# Mutating a minibinder against a response regulator receiver domain

The starting design is a 75-residue minibinder that uses its first two helices to grip a helix of the target, a response regulator receiver domain-containing protein.

Target sequence: MHSYIIDDDHVSVFLTEQALRVEGVPKVTTFLSPEEALDRLKQEIPDKLPDFVLLDLNMPAMSGWELLDKLEPYEEEILNNTRVYILTSSLDHGDSAKSSDYSLVHGFIHKPLDREDVQTILAQIEDNKQSL

Starting binder sequence: GDERERRRLRRALWAQYRALVPYAKARGMTAAEARQLLINFLRFVLASQPTALQRRWVRAFSREILADFDRTWGQ

This is the structural model for those sequences.
């Protein structure tokens, strides 16, 4: 089980990583730079992709939406290997609706990431692997 | 310059520290648990700095922050 965290906020990244590790996710890769994360995802296609990505929306250099847009050309390679979960502090319900426009996005989670959120993600990843 | 960037980094780190305090208190952490969380966070920030100069600054700020934590947590 391998996760990416993409979020430019140090506190958010740190707390999210702690939540994943407490629930037994053995490999967590963190990106404070969405540009670095995008480059890494493109390099890892298709064989070394993470099982899931926790993606913040509000990043000043490149928003989570812009990152999703830049992943579109690679969508077919990613969909079978990686699920994106939006993890945001936004109270804007329009963001949740907009997320349904992105086939890569499998969930929309409000910060902070809690134990139940992690357990739900891990169960979904395990169910998907067993169906394949 | 360097001094402007140093002040900006210090302000950011102190703001991050202040955000962690209510998180630790809301979870009912003991002083020892909260202190360890803070140490782990400061190590994470230190590791994320790209230059030796920035790492030196973060180490100095971390000492200030830990001293403040030790003085104020039980208040």
């Amino acid at each position: 089980m391998h996760s990416y965290i993409i979020d430019d906020d140090h506190v958010s990244v740190f707390l999210t990583e702690q939540a994943l590790r407490v629930e037994g996710v053995p490999k967590v890769t963190t990106f404070l730079s969405p540009e670095e994360a995008l480059d890494r995802l493109k390099q890892e296609i298709p064989d070394k992709l993470p099982d899931f990505v926790l993606l913040d929306l509000n990043m000043p250099a490149m928003s989570g939406w812009e990152l999703l847009d830049k992943l579109e050309p690679y969508e077919e390679e990613i969909l079978n290997n990686t699920r994106v979960y939006i993890l945001t502090s936004s109270l804007d319900h329009g963001d949740s609706a907009k997320s349904s426009d992105y086939s890569l996005v499998h969930g929309f989670i409000h910060k902070p990431l809690d134990r139940e959120d992690v357990q739900t993600i891990l169960a979904q990843i395990e169910d998907n692997k067993q169906s394949l | 310059g360097d001094e402007r960037e140093r002040r900006r980094l210090r302000r950011a780190l102190w703001a991050q520290y202040r955000a962690l305090v209510p998180y630790a208190k809301a979870r009912g952490m003991t002083a020892a648990e909260a202190r360890q969380l803070l140490i782990n966070f400061l190590r994470f920030v230190l590791a994320s700095q790209p230059t030796a100069l920035q790492r030196r600054w973060v180490r100095a700020f971390s000492r200030e922050i830990l001293a403040d934590f030790d003085r104020t947590w039980g208040q």

From the binder's first helix, Gln16 rests on target Val11, while Leu20 and Tyr23 meet target Leu15. From the second, Leu37 and Asn40 lie against target Phe14. Binder Phe41 covers target His10, Val11 and Phe14, binder Phe44 covers target His10, Val13 and Phe14, and binder Ser48 hydrogen-bonds to the same histidine.

All structures and binding effects described here are computed, not measured. Each mutant is made from, and compared with, the best design so far, called the reference.

1. L20Y makes predicted binding much weaker. Leu20, in the binder's first helix, sits against target Leu15, but with tyrosine there the binder cannot be placed reliably. The larger ring and its hydroxyl may not fit a space suited to leucine. The starting design remains the reference.

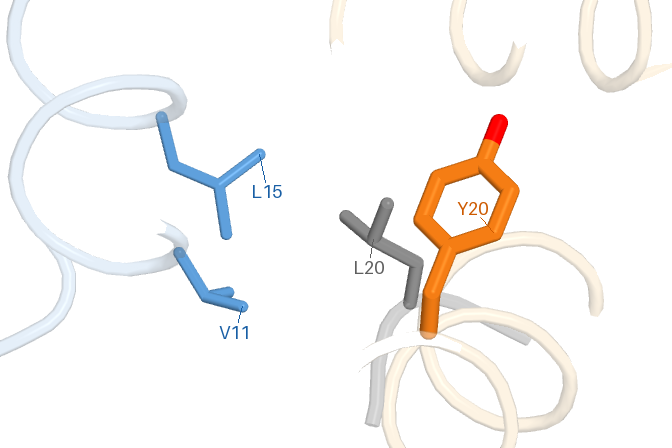
L20Y is overlaid on the reference pose near target Val11 and Leu15, with the old side chain gray, the new one orange and target residues blue. Dashes in these pictures mark polar contacts in a single prediction; the text goes by what most predictions agree on, which may be fewer bonds.

2. With V45S, in the second helix, predicted binding is weaker. Binder Val45 only grazes target His10, yet the mutant's pose is uncertain. So light a contact explains little; serine may instead give poorer nonpolar support to neighboring binder residues. Valine stays.

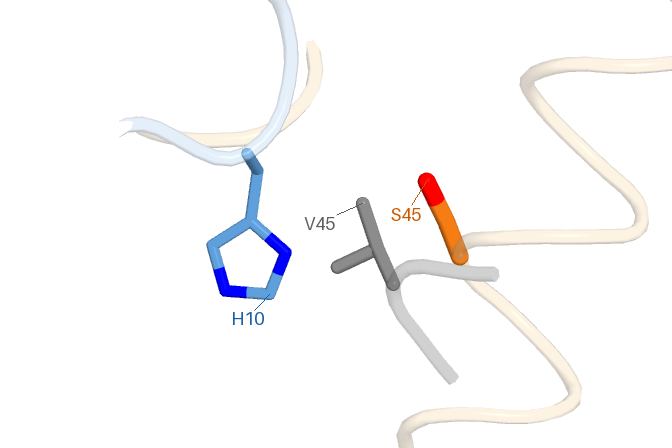
V45S is shown beside target His10.

3. L37Y weakens predicted binding. Binder Leu37 offers target Phe14 a branched, nonpolar surface, whereas the tyrosine mutant has no dependable docking arrangement. Two aromatic rings can pack well together, but the space or angle here probably does not suit them. Leucine is retained.

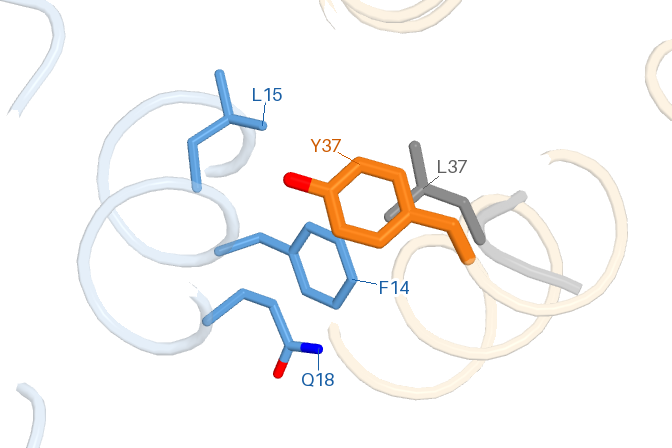
L37Y appears with target Phe14, Leu15 and Gln18.

4. Together, Q16E and N40D give stronger predicted binding. Binder Glu16 keeps glutamine's contact with target Val11 and adds packing and a hydrogen bond to target His10, although it comes close to the like charge of target Asp9. Binder Asp40 lies against target Phe14, as asparagine does. The new histidine contacts are a plausible source of the gain, but neither mutation is tested alone. This double mutant becomes the reference.

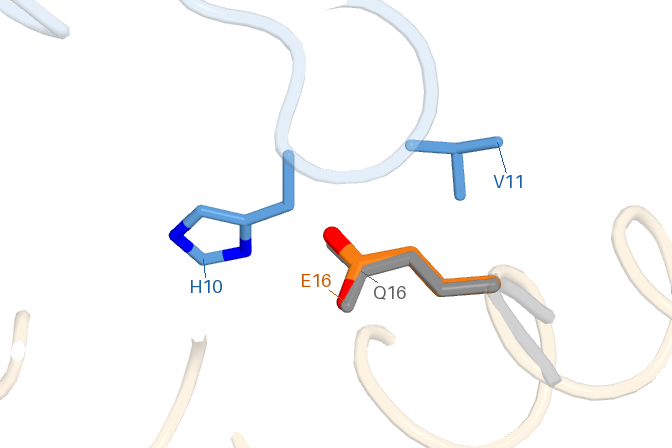
Q16E is drawn with target His10 and Val11.

5. For F44H, predicted binding is much weaker. Binder Phe44 spans target His10, Val13 and Phe14, and no reliable pose emerges with histidine in its place. The smaller, more polar ring is probably a poor cover for this largely nonpolar patch. The mutation is dropped.

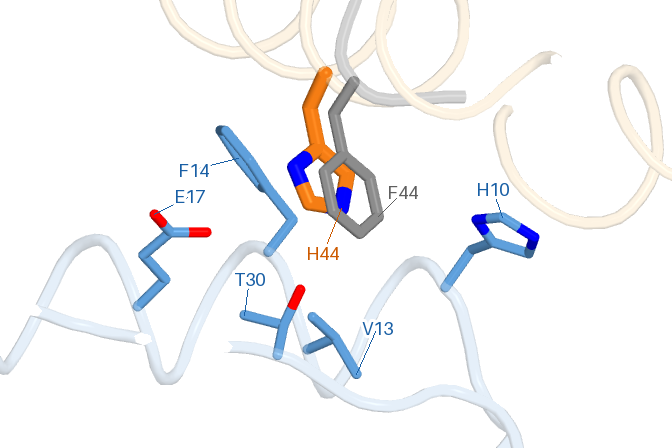
F44H is shown among target His10, Val13, Phe14, Glu17 and Thr30.

6. F44L also leaves predicted binding far weaker, with the binder's placement unresolved. Leucine keeps the hydrophobic character but lacks the broad, flat face that Phe44 lays across the target helix. Taken with the histidine mutant, this suggests that the position needs size and shape as well as hydrophobicity. Phe44 stays.

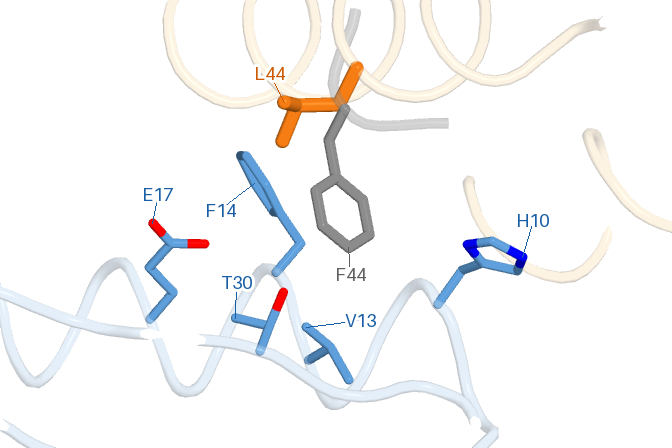
F44L is shown among target His10, Val13, Phe14, Glu17 and Thr30.

7. Combining L20I with F41M greatly weakens predicted binding. In the reference, binder Leu20 touches target Val11 and Leu15, and binder Phe41 touches target His10, Val11 and Phe14. The mutant's contacts cannot be assigned. Isoleucine branches nearer the backbone, and methionine replaces a rigid ring with a flexible chain, so either could spoil the fit. Neither is kept.

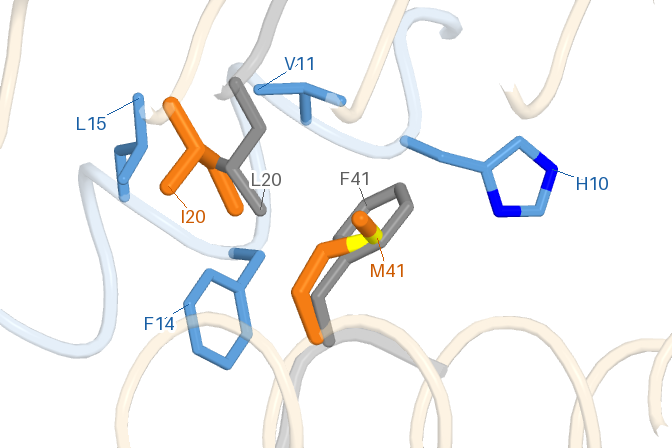
F41M and L20I appear with target His10, Val11, Phe14 and Leu15.

8. Predicted binding is much weaker for L37H with V45Y. In the reference, these second-helix positions meet target Phe14 and His10, respectively, while the mutant has no well-defined pose. Added polarity at position 37 or added bulk at 45 could be responsible, and their effects cannot be separated. The reference is unchanged.

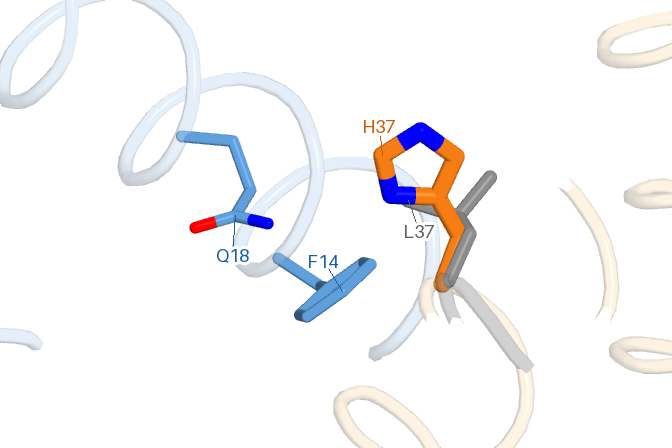
L37H is overlaid on the reference pose beside target Phe14 and Gln18.

9. Y23L paired with D40R gives far weaker predicted binding. Binder Tyr23 rests on target Leu15 and binder Asp40 on target Phe14, but where their replacements sit is uncertain. Leucine shortens the reach from the first helix, while arginine reverses a charge and adds length on the second. Either or both may matter, and the pair is discarded.

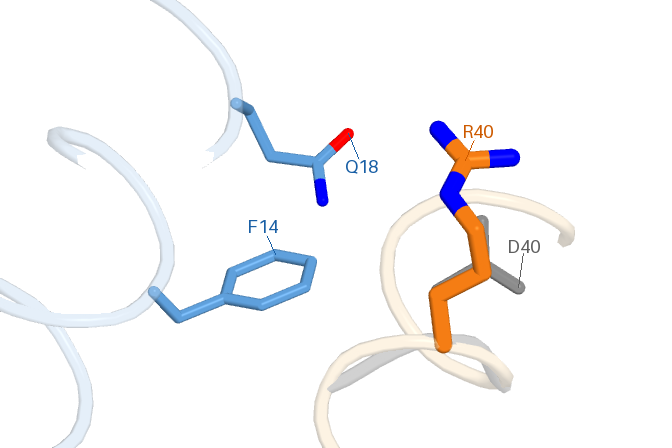
D40R is drawn near target Phe14 and Gln18.

10. R6S strengthens predicted binding. Neither arginine nor serine at this first-helix position makes a lasting contact with the target, so the interface does not explain the gain. One possibility is reduced charge repulsion within an arginine-rich stretch of the binder. The reference now carries R6S, Q16E and N40D.

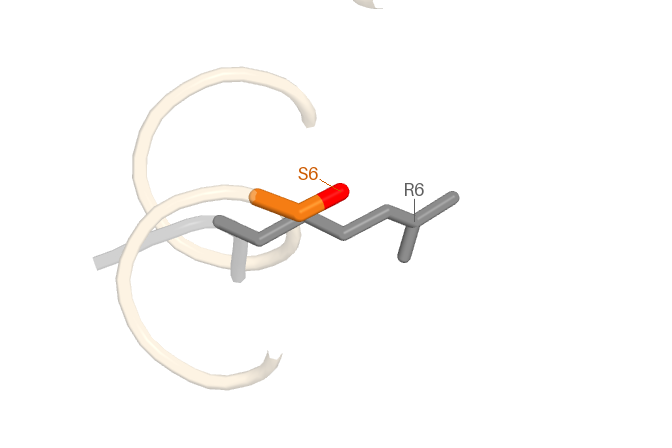
R6S is shown with no target residue near enough to draw.

11. With F41Y and F44I, predicted binding becomes much weaker. The two binder phenylalanines share target His10 and Phe14, and changing both leaves no trustworthy pose. Tyrosine adds a hydroxyl that may be costly to bury, and isoleucine removes a ring. The loss agrees with the earlier mutants at position 44, but does not reveal what F41Y would do alone. Both phenylalanines remain.

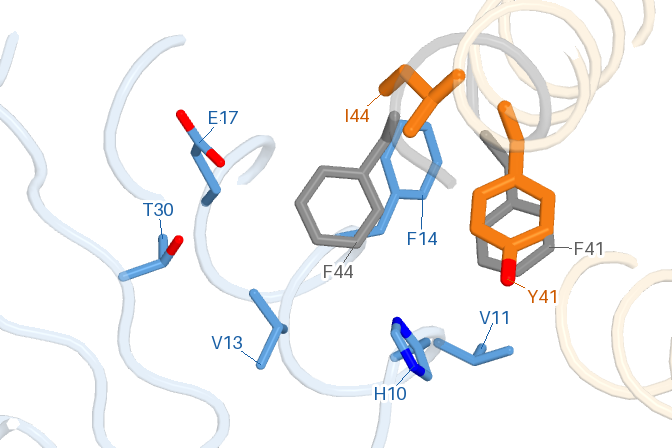
F44I and F41Y appear with target His10, Val11, Val13, Phe14, Edge residues Glu17 and Thr30.

12. Y23E results in weaker predicted binding. Binder Glu23 still touches target Leu15, as tyrosine does, so the difference probably lies in the quality of that contact. A flexible chain ending in a carboxylate offers leucine less nonpolar surface than an aromatic ring. Tyr23 is retained.

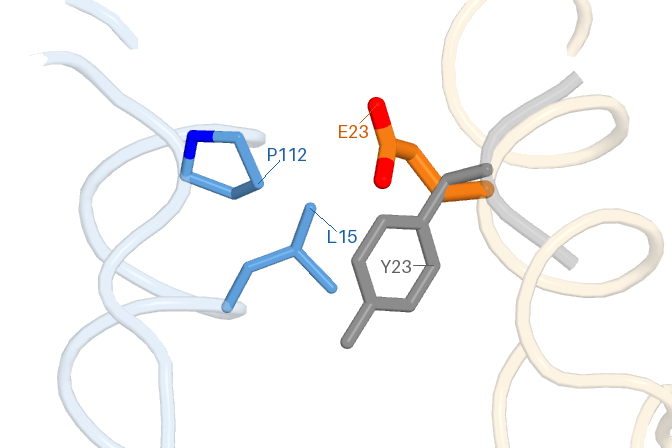
Y23E is shown beside target Leu15 and Pro112.

13. Predicted binding is far weaker with F41Q. Binder Phe41 lies over target His10, Val11 and Phe14, whereas the glutamine mutant cannot be docked with confidence. A polar amide is presumably a poor substitute for a ring in these surroundings. This single mutation shows that position 41 matters by itself, and phenylalanine stays.

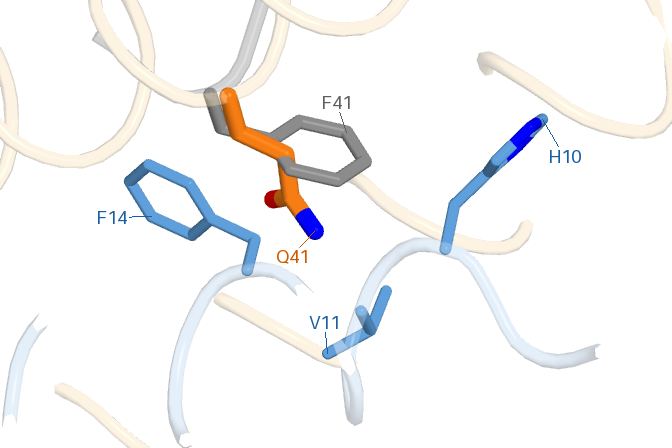
F41Q is overlaid on the reference pose with target His10, Val11 and Phe14.

14. A19R makes predicted binding stronger. Ala19, in the binder's first helix, has no consistent target contact, but arginine forms a salt bridge with target Asp9 and packs against target Val11. The gain likely reflects both parts of the side chain, a positive tip for the carboxylate and a hydrocarbon stem for the valine. A19R joins the reference.

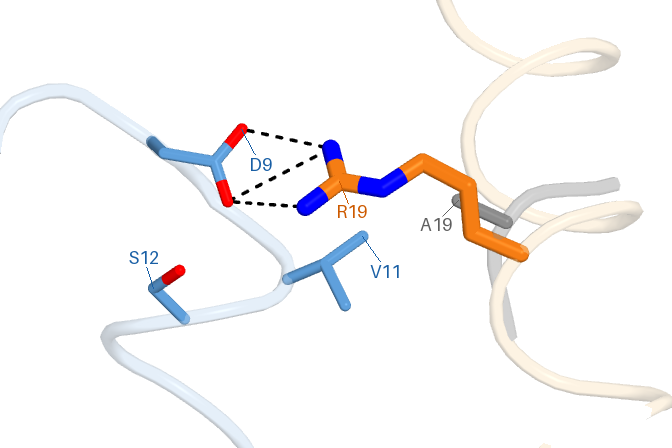
A19R is drawn with target Asp9, Val11 and Ser12.

15. Q36A leaves predicted binding essentially unchanged. Although it adjoins Leu37 in the binder's second helix, position 36 does not steadily engage the target as either glutamine or alanine. The amide appears dispensable, but removing it brings no clear benefit, so Gln36 stays.

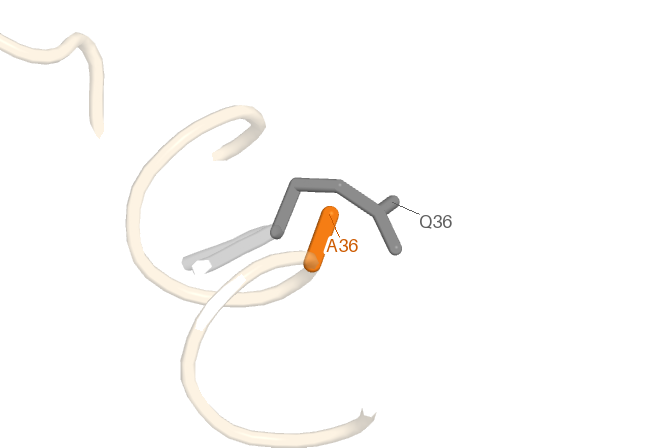
Q36A is shown with no target residue within drawing range.

16. For G1N with A26R, predicted binding is about the same. Position 1 lies in the loop at the binder's amino terminus and position 26 in its first helix. Neither holds a target contact before or after mutation, which fits the neutral result. The pair is not carried forward.

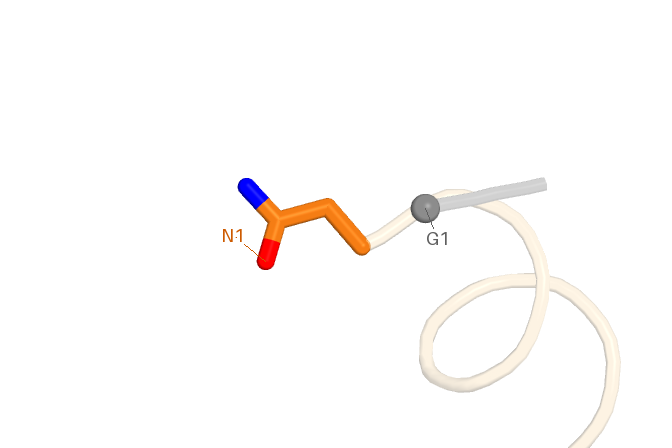
G1N appears without any nearby target residue.

The best design overall is mutant 14, which carries R6S, Q16E, A19R and N40D. Its predicted binding is much stronger than that of the starting design, and its interface is modelled with confidence.

Final binder sequence: GDERESRRLRRALWAEYRRLVPYAKARGMTAAEARQLLIDFLRFVLASQPTALQRRWVRAFSREILADFDRTWGQ

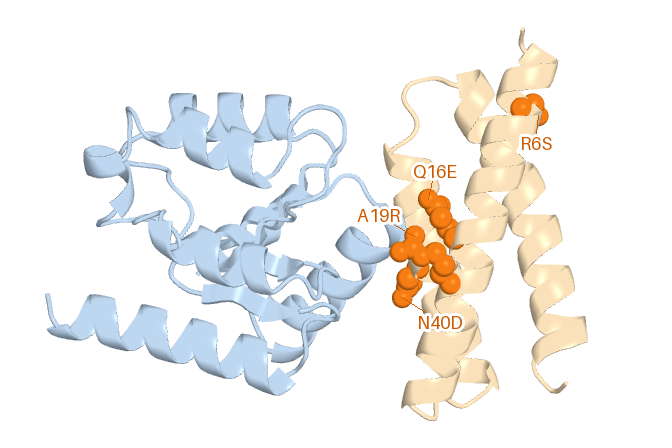
The final complex has the target in pale blue and the binder in pale orange, with side chains that differ from the start as orange spheres.

Against this target, the predictions favor close nonpolar packing over the helix from His10 to Leu15. At the center, the binder needs large hydrophobic rings, supplied by Phe41 and Phe44. Around them, binder Leu20 and Tyr23 cover target Leu15, binder Leu37 meets target Phe14, and binder Val45 meets target His10.

Polar groups are favored where they find partners: binder Glu16 and Ser48 hydrogen-bond to target His10, and binder Arg19 pairs with target Asp9. The binder's Glu16 and Asp40 are supported only as a pair, and its Ser6 helps without an evident contact.

The predictions argue against histidine or leucine at binder position 44, glutamine at 41, tyrosine at 20 or 37, serine at 45 and glutamate at 23. They favor preserving the size and shape of the hydrophobic center while adding well-matched polar contacts at its edge.